The binder, an antibody Fv, covers a patch of strands, adjoining loops and helix edges on a cyclic nucleotide-binding domain-containing protein from Nocardioides.

Target sequence: MAKSDDVTARLTRVPRFADLSKRELEKVAKAGRLVHLPAQWSLMAETTPADKAYVLLAGTAEVRRQGTVVATVGAGDLIGEIGVLQKKLRTAAVVSTSELEVVHFTNEDLSRLAEEIPAFGRALEATAAAHDD

Starting design: VH: QVQLQESGPGLVKPSETLSLTCAVSGYSISGNYLWGWIRQPPGKGLEWIGSIASSGYISYNPSLKSRVTISVDTSKNQFSLKLSSVTAADTAVYYCAGMSSDDLAFSNWGQGTLVTVSS VL: QSVLTQPPSVSAAPGQKVTISCSGSSSNIELYLVSWYQQLPGTAPKLLIYDDKKRPSGIPDRFSGSKSGTSATLGITGLQTGDEADYYCGTWENPEYIVFGGGTKLEIK

Folding the sequences together gives this model.
């Protein structure tokens, strides 16, 4: 059993990806990389260029605007996809409140997957609408 | 710019404790880095010893874990390595390094300090 | 002994291209981000590639990284005498443990 199959299985449980086939999720999983991040870790800062996005598999984080916590995120949430799709992440910082397990995507791979897999592109766009002010 | 500088004794006797300090300048040690120790025996490759974040997150190379302690002193903007019960096999250049949140790789390195274990 | 295998040395003439392999497994390279480091003689390592294929600012585009399955590759084109160095791949063995390859000495003839 390959470890990429384990990542695929965990991504299957992400509600935003419910419309993706197993084969499509396998492609998404193979493009992503597992990262373990400490608590109190800044995943992204306001007003910085976005070069990556995350799918949160375990743990919790806060979304902050100008120092104010405006949302919490947990397992199944996408982080940073708006900045990658729009080539900026301007409106929020994201800071872990526990140790995190995430799937890391580069901006190039995220964009390529969104073009190659229309269901994935739609899932990213739906998340962007939910996060946008 | 984040700058790192190792300090400590260059000679340690067998069975004693190797103790090194890394001074961090140009950035708060409480910032968004994992602070690591990597060593390189003469003519050999790199070996990761362990890493620490100021949040208390610590990881150690399992082959060294029983002998290693890494700690942070935020008041001095420093982190430290202690390696107990040293032998000649612990002779190496010791580097401190920082893994930034942006790169998720060791983007900043000290110049290294040779520690020789000898009678 | 490293769990990441690199050739001990490679050589090429100035202006040529070389690749340096890093062979790992489904428990490291396949799952985790790969980085590459250049160590010029007598100096500390320097980050060359991160996120499998990205270059830090100041690294020329003749350095490239790629990954296929359980193997990663560093490519260097337009070789210069200043590229003579040791090259190391790095990644995680699991979320906690950081591992380096054994290193590859690049000789420019």
């Amino acid at each position: 059993m390959a470890k990429s199959d384990d990542v695929t299985a965990r991504l299957t449980r992400v509600p935003r990806f419910a419309d993706l086939s197993k084969r499509e999720l396998e492609k998404v999983a193979k493009a992503g990389r597992l990262v373990h991040l400490p608590a109190q870790w800044s995943l992204m800062a306001e007003t910085t260029p976005a070069d990556k996005a995350y799918v949160l598999l375990a743990g919790t984080a806060e979304v902050r605007r100008q120092g104010t916590v405006v949302a919490t995120v947990g397992a199944g949430d996408l982080i940073g996809e708006i900045g990658v799709l729009q080539k900026k992440l301007r409106t929020a910082a994201v800071v872990s409140t526990s140790e995190l397990e995430v799937v890391h995507f580069t901006n190039e791979d995220l964009s390529r997957l969104a073009e190659e897999i229309p269901a994935f592109g739609r899932a990213l766009e739906a998340t962007a609408a939910a996060h946008d002010d | 710019q984040v700058q790192l500088q190792e300090s400590g004794p260059g000679l340690v006797k067998p069975s004693e404790t190797l103790s090194l300090t890394c001074a961090v300048s140009g950035y708060s040690i409480s910032g968004n880095y994992l602070w690591g120790w990597i060593r390189q025996p003469p003519g050999k490759g790199l070996e990761w010893i362990g890493s620490i974040a100021s949040s208390g997150y610590i990881s150690y190379n399992p082959s060294l874990k029983s002998r290693v302690t890494i700690s942070v002193d935020t008041s001095k903007n420093q982190f430290s390595l202690k390696l107990s019960s040293v032998t000649a096999a612990d002779t190496a250049v010791y580097y401190c390094a920082g893994m930034s949140s942006d790169d998720l790789a060791f983007s900043n390195w000290g110049q290294g300090t040779l520690v020789t274990v000898s009678s | 002994q490293s769990v990441l295998t690199q050739p001990p040395s490679v050589s090429a003439a100035p202006g040529q291209k070389v690749t340096i392999s890093c062979s790992g497994s489904s428990s490291n390279i396949e799952l985790y981000l790969v980085s590459w480091y250049q160590q010029l003689p007598g100096t500390a390592p320097k980050l060359l590639i991160y996120d499998d294929k990205k270059r830090p600012s100041g690294i020329p585009d003749r350095f490239s990284g790629s990954k296929s399955g359980t193997s990663a590759t560093l490519g260097i084109t337009g070789l210069q005498t200043g590229d003579e160095a040791d090259y190391y791949c790095g990644t995680w063995e699991n979320p906690e443990y950081i591992v380096f390859g054994g290193g590859t000495k690049l000789e420019i003839k």

All structures and effects on binding are computed, not measured, and reflect how a predictive model rates the interface. Numbering is sequential along each chain. Binder residues are marked VH or VL, and all others belong to the target.

Q: A variant puts glycine in place of VL Ser27 and glutamate in place of both VL Tyr32 and VL Leu33. The serine grazes Lys3, the tyrosine rests on target Leu34, and the leucine covers Arg33, Val35 and His104. What happens?

A: The variant ranks far lower than the start, which is kept. No reliable binding arrangement emerges. Two charged glutamates are probably poor substitutes for side chains that shield largely nonpolar surface.

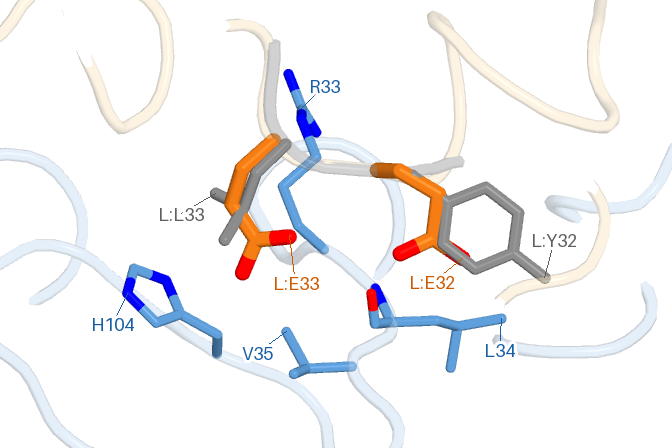
Glutamates (new, orange) in place of VL Tyr32 and VL Leu33 (old, gray), overlaid on the earlier pose beside target Arg33, Leu34, Val35 and His104 (blue). In every panel, a dashed line is a polar contact in that particular model; only those that persist from model to model count as bonds in the text.

Q: VH Tyr33 brushes Trp41, VH Leu34 lies against it, and VL Leu33 covers Arg33, Val35 and His104. What if they become phenylalanine, arginine and methionine, respectively?

A: The predicted effect is strongly negative, and the binder's placement becomes uncertain. Burying a charge beside Trp41 may be costly, although the mutations cannot be judged separately.

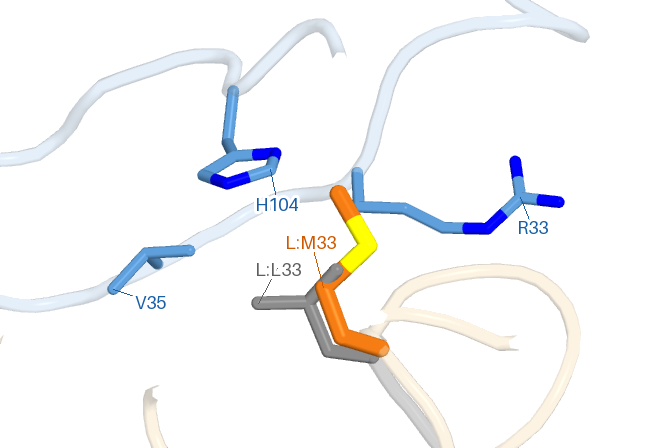
Methionine in place of VL Leu33, overlaid on the earlier pose near Arg33, Val35 and His104.

Q: What about methionine in place of VL Leu33, on that same patch, with threonine in place of VL Asp52, which forms a salt bridge with Arg33?

A: This variant is far inferior by the score, so the start stands. Its geometry is unresolved. Threonine cannot balance the charge of Arg33, and flexible methionine may fit less snugly than leucine.

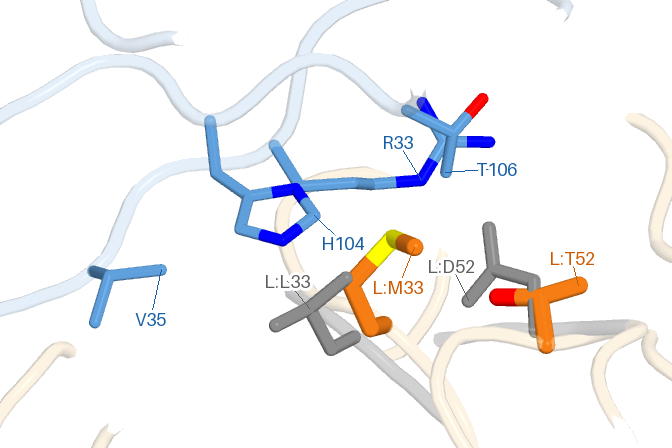
Methionine in place of VL Leu33 and threonine in place of VL Asp52, overlaid on the earlier pose near Arg33, Val35 and His104.

Q: VH Ala53 touches Pro38, while VL Glu96 has no lasting target contact. How does the design fare with leucine in place of the alanine and arginine in place of the glutamate?

A: The modelled interface improves, making this the best design so far. The leucine reaches both Pro38 and Trp41, and the arginine forms a salt bridge with Glu99. VH Ser101 gains a hydrogen bond to the Ser42 backbone, while VH Tyr57 leaves Glu99 and VL Leu33 leaves Val35. Fuller hydrophobic packing and complementary charge may both contribute.

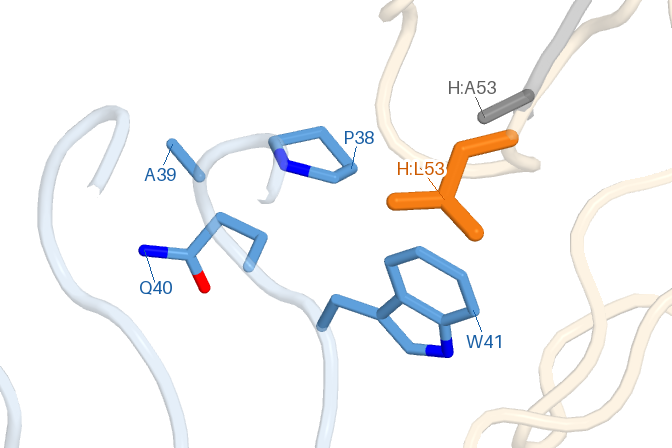
Leucine in place of VH Ala53, with Pro38, Ala39, Gln40 and Trp41.

Q: With those mutations carried forward, what follows from leucine in place of VL Pro56, which has no regular target partner, and serine in place of VL Pro95, which leans on His36?

A: The pair is predicted to destabilize the complex greatly and is dropped. No dependable structure results. Proline restricts the backbone, so these replacements may loosen the loops.

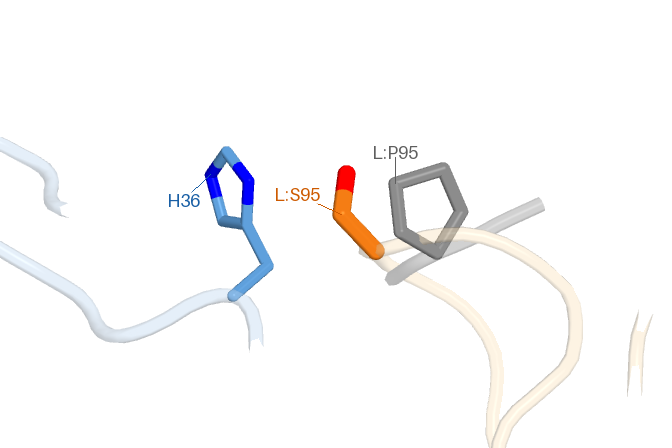
Serine in place of VL Pro95, overlaid on the earlier pose beside His36.

Q: VH Asn32 touches Ser42 and hydrogen-bonds to its backbone, VH Leu53 spans Pro38 and Trp41, and VH Ser100 skims Trp41. What do tyrosine, isoleucine and lysine do in their respective places?

A: The modelled interface deteriorates sharply. Tyrosine touches Ser42 and Ala45 without the hydrogen bond, isoleucine meets Gln40 instead of the two rings, and lysine finds no steady partner. VH Ser55 loses Gln40, although VL Asp51 gains a salt bridge with Lys52. Isoleucine branches nearer the backbone than leucine, which may suit this site less well.

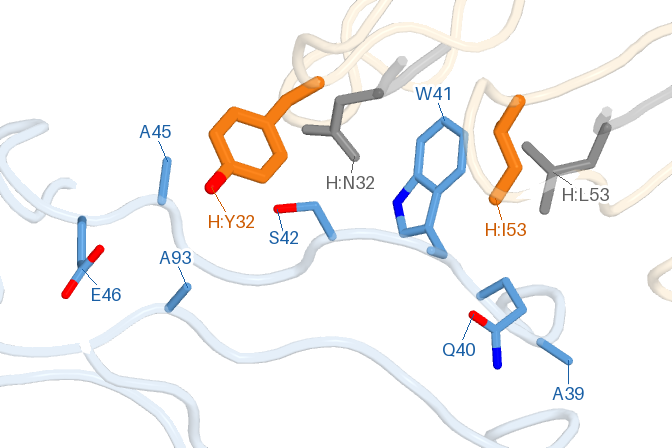
Tyrosine in place of VH Asn32 and isoleucine in place of VH Leu53, near Gln40, Trp41, Ser42 and Ala45.

Q: Consider glycine in place of VH Leu53, which covers Pro38 and Trp41, and methionine in place of VL Leu31, which contacts Lys3 and target Leu34 and shares a backbone hydrogen bond with the latter. How does this rank?

A: It ranks far lower than the best design so far. The binder shifts, glycine holds no contact, and methionine moves to His36 without the backbone bond. VH Asp102 also approaches the like charge of target Asp51. Losing a foothold on each chain plausibly lets the antibody slide.

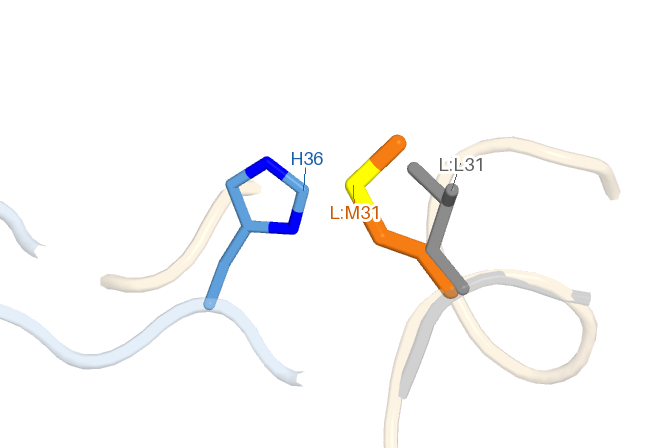
Methionine in place of VL Leu31 beside His36, with the old binder overlaid on the new pose.

Q: What is the effect of proline in place of both VH Ser100, lightly touching Trp41, and VL Asp52, the salt-bridge partner of Arg33?

A: The predicted effect is strongly negative, with no trustworthy placement. Likely causes are the missing charge pair and the constraints proline imposes on each loop.

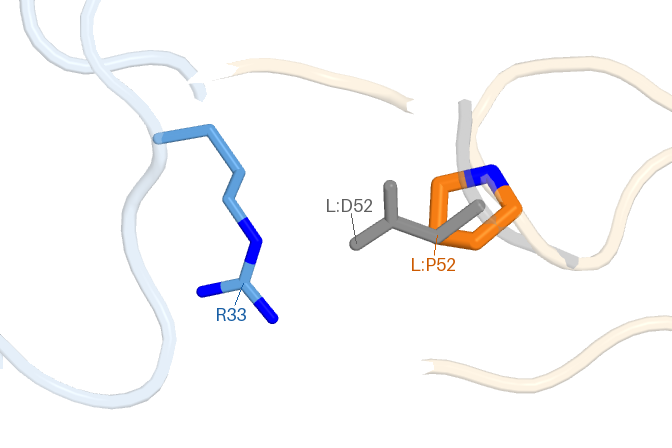
Proline in place of VL Asp52, overlaid on the earlier pose beside Arg33.

Q: VH Leu53 sits on Pro38 and Trp41, VH Ser55 on Gln40, and VL Tyr32 on target Leu34. What if they become tyrosine, alanine and asparagine, in that order?

A: By the score, the variant is far inferior and is set aside. The new tyrosine contacts Pro38, Gln40 and Trp41 and hydrogen-bonds to the Gln40 backbone. However, alanine loses Gln40, asparagine only grazes target Leu34 and His36, and VL Asp51 loses its hydrogen bond to His104. These losses may outweigh any local gain.

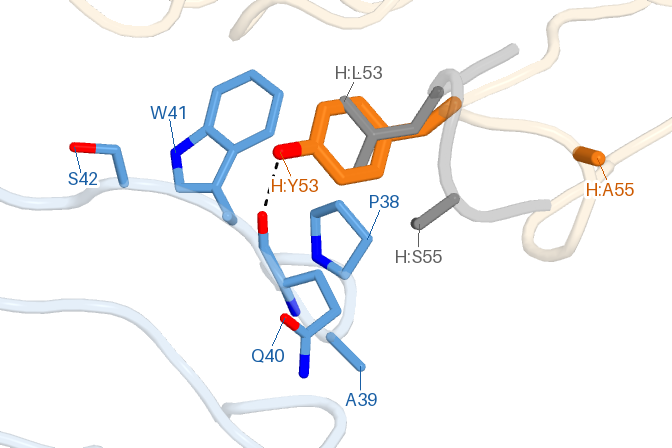
Tyrosine in place of VH Leu53 and alanine in place of VH Ser55, near Pro38, Gln40 and Trp41.

Q: A variant has isoleucine in place of VH Asp103, glutamate in place of VL Trp92 and arginine in place of VL Tyr97. None of the old residues consistently touches the target. What results?

A: The mutations are predicted to stabilize the complex and join the best design so far. The glutamate just brushes His36, and the other two still lack steady contacts, so direct interactions explain little. Elsewhere, VL Tyr32 gains packing and a hydrogen bond with His36, and VL Leu31 reaches Ala2, while VH Asn32 releases Ser42 and VH Leu104 leaves Val35. The benefit may come from the loops settling differently.

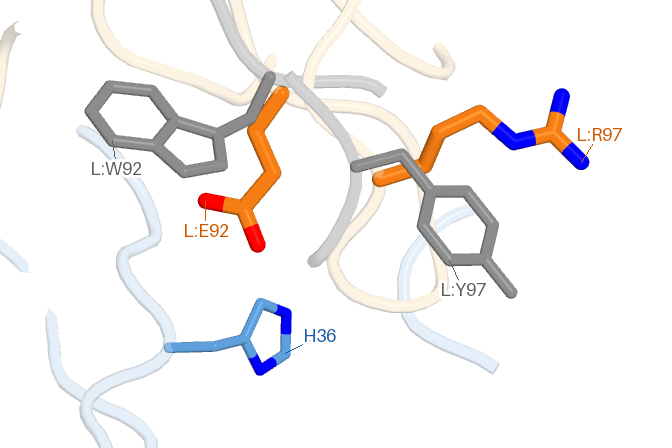
Glutamate in place of VL Trp92 and arginine in place of VL Tyr97, with His36.

Q: In this design, VH Asp102 hydrogen-bonds through its backbone to Lys52, and VL Leu33 covers Arg33, Val35 and His104. What about threonine in place of the aspartate and glycine in place of the leucine?

A: The variant ranks much lower and cannot be positioned reliably. Glycine removes the side chain covering the patch, a likely cost, though losing a negative charge near Lys52 may also matter.

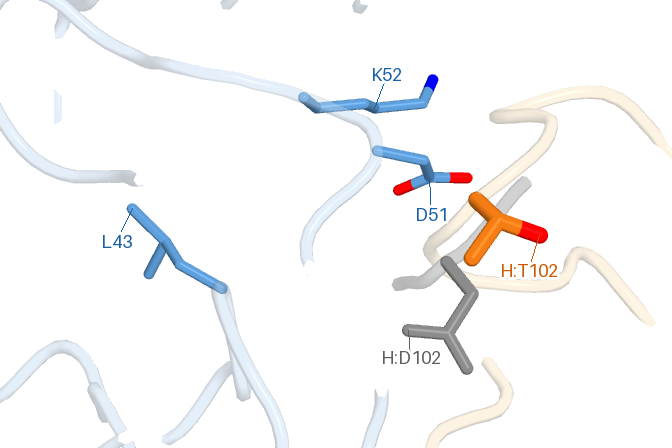
Threonine in place of VH Asp102, with target Leu43, Asp51 and Lys52.

Q: How does the design respond to serine in place of VL Leu33, over Arg33, Val35 and His104, plus asparagine in place of VL Glu92, at the fringe of His36?

A: A large destabilization of the complex is predicted, and the contacts are left uncertain. Serine is probably too small and polar to do leucine's job, but its effect is not isolated.

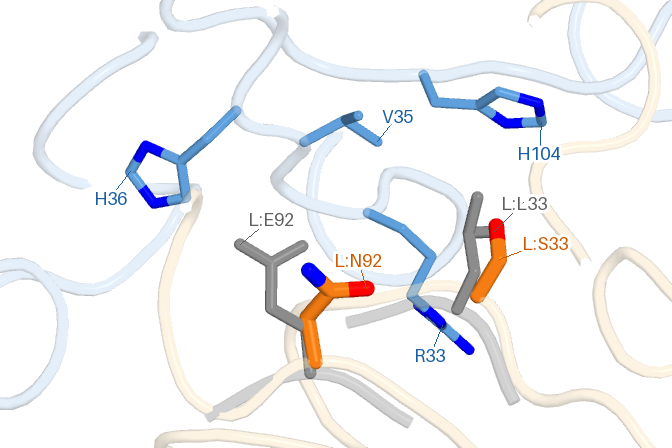
Serine in place of VL Leu33 and asparagine in place of VL Glu92, overlaid on the earlier pose near Arg33, Val35, His36 and His104.

Q: VH Leu34 touches Trp41. VL Tyr32 lies against target Leu34 and His36, hydrogen-bonding to the latter, and VL Leu33 covers its usual patch. What do methionine, leucine and tyrosine do in their respective places?

A: The modelled interface deteriorates greatly. Methionine reaches Pro38 and Trp41, and the new tyrosine keeps the patch and hydrogen-bonds to His104. But the new leucine loses His36, and VH Ser101 loses its hold on Ser42 and Leu43. Those interactions may be worth more than the ones gained.

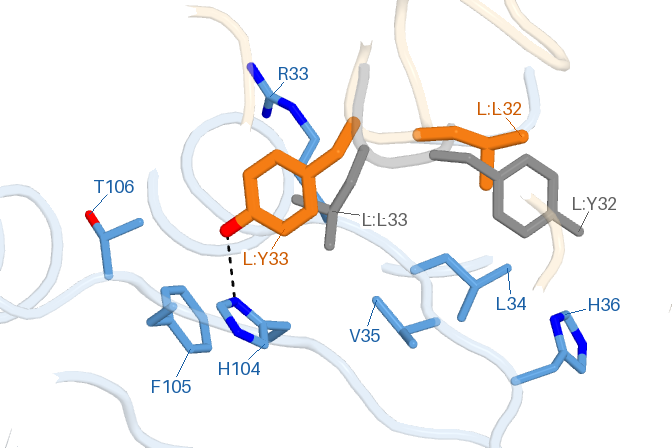
Leucine in place of VL Tyr32 and tyrosine in place of VL Leu33, near target Arg33, Leu34, Val35, His36 and His104.

Q: VH Leu34 and VH Leu104 both press against Trp41. What happens with tryptophan in place of the first and threonine in place of the second?

A: The predicted effect is heavily negative, and no convincing complex forms in the model. Tryptophan may crowd Trp41, while the shorter, more polar threonine may leave it poorly covered.

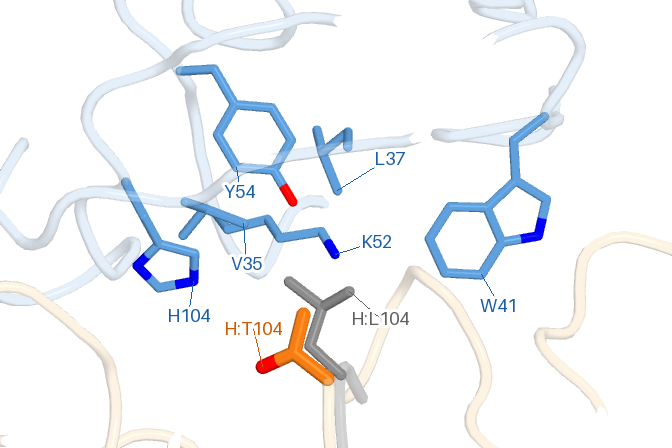
Threonine in place of VH Leu104, overlaid on the earlier pose near Val35, Leu37, Trp41 and Tyr54.

Q: VH Ser101 touches Trp41 and Leu43 and hydrogen-bonds with Lys52 and the Ser42 backbone. What follows from phenylalanine in its place, with aspartate in place of VL Glu30, which skims Arg33?

A: The variant ranks lower than the best design so far. Phenylalanine spreads over Trp41, Ser42, Leu43 and Met44 but makes neither hydrogen bond, and aspartate only brushes Lys3 and Arg33. VH Leu104 also loses Trp41. The broader packing apparently fails to repay the lost interactions.

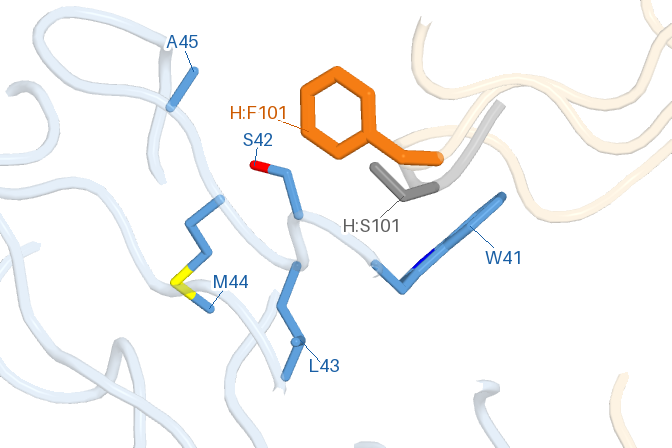
Phenylalanine in place of VH Ser101, with Trp41, Ser42, Leu43 and Met44.

Q: VL Leu33 covers Arg33, Val35 and His104, and VL Lys53 forms a salt bridge with Asp109. What does phenylalanine in place of each do?

A: The result is far inferior by the score. The first ring keeps the leucine's partners, but the second finds none, and VH Asp102 loses its backbone bond to Lys52. The broken salt bridge is a plausible cause, perhaps alongside excess bulk over the patch.

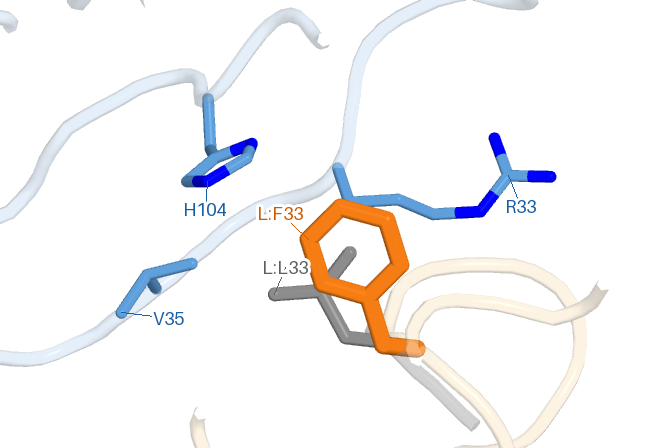
Phenylalanine in place of VL Leu33, with Arg33, Val35 and His104.

Q: What about isoleucine in place of VH Leu104, which rests on Trp41, and histidine in place of VL Asp51, which touches and hydrogen-bonds to His104?

A: The modelled interface deteriorates, and neither mutation is kept. Histidine preserves both interactions with His104, while isoleucine trades Trp41 for Val35. VH Asp102 gains a salt bridge with Lys52, and VL Leu31 loses Ala2. Reduced cover of Trp41 or removal of the aspartate's charge may be responsible.

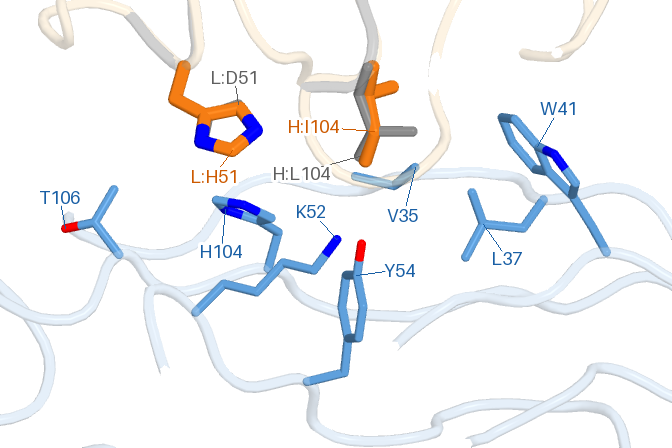
Isoleucine in place of VH Leu104 and histidine in place of VL Asp51, near Val35, Trp41, Lys52 and His104.

The best design overall ranks far higher than the start and has a confidently predicted interface. Its new residues are VH Leu53, VH Ile103, VL Glu92, VL Arg96 and VL Arg97.

Final design: VH: QVQLQESGPGLVKPSETLSLTCAVSGYSISGNYLWGWIRQPPGKGLEWIGSILSSGYISYNPSLKSRVTISVDTSKNQFSLKLSSVTAADTAVYYCAGMSSDILAFSNWGQGTLVTVSS VL: QSVLTQPPSVSAAPGQKVTISCSGSSSNIELYLVSWYQQLPGTAPKLLIYDDKKRPSGIPDRFSGSKSGTSATLGITGLQTGDEADYYCGTEENPRRIVFGGGTKLEIK

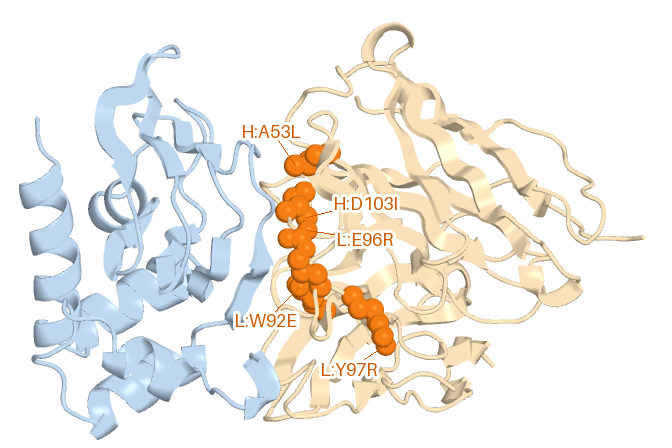
The final complex, with the target pale blue, the binder pale orange and side chains that differ from the start as orange spheres.

The predictions favor a binder that surrounds Trp41 with medium-sized hydrophobic side chains: VH Leu34, VH Leu104 and VH Leu53, which also covers Pro38. Small polar residues suit the adjoining loop, with VH Asn32 and VH Ser101 supplying hydrogen bonds and VH Ser55 meeting Gln40. Along the strands, the favored arrangement has VL Leu31 bonding backbone to backbone with target Leu34, VL Tyr32 engaging His36, and VL Leu33 covering Arg33, Val35 and His104. Around these, VL Asp51 hydrogen-bonds to His104, and opposite charges pair VL Asp52 with Arg33 and VL Lys53 with Asp109.

Because every variant combines mutations, preferences at single positions remain inferences. With that caution, the predictions argue against replacing VL Leu33, breaking those salt bridges, adding or removing loop prolines, or trading hydrogen bonds for aromatic bulk.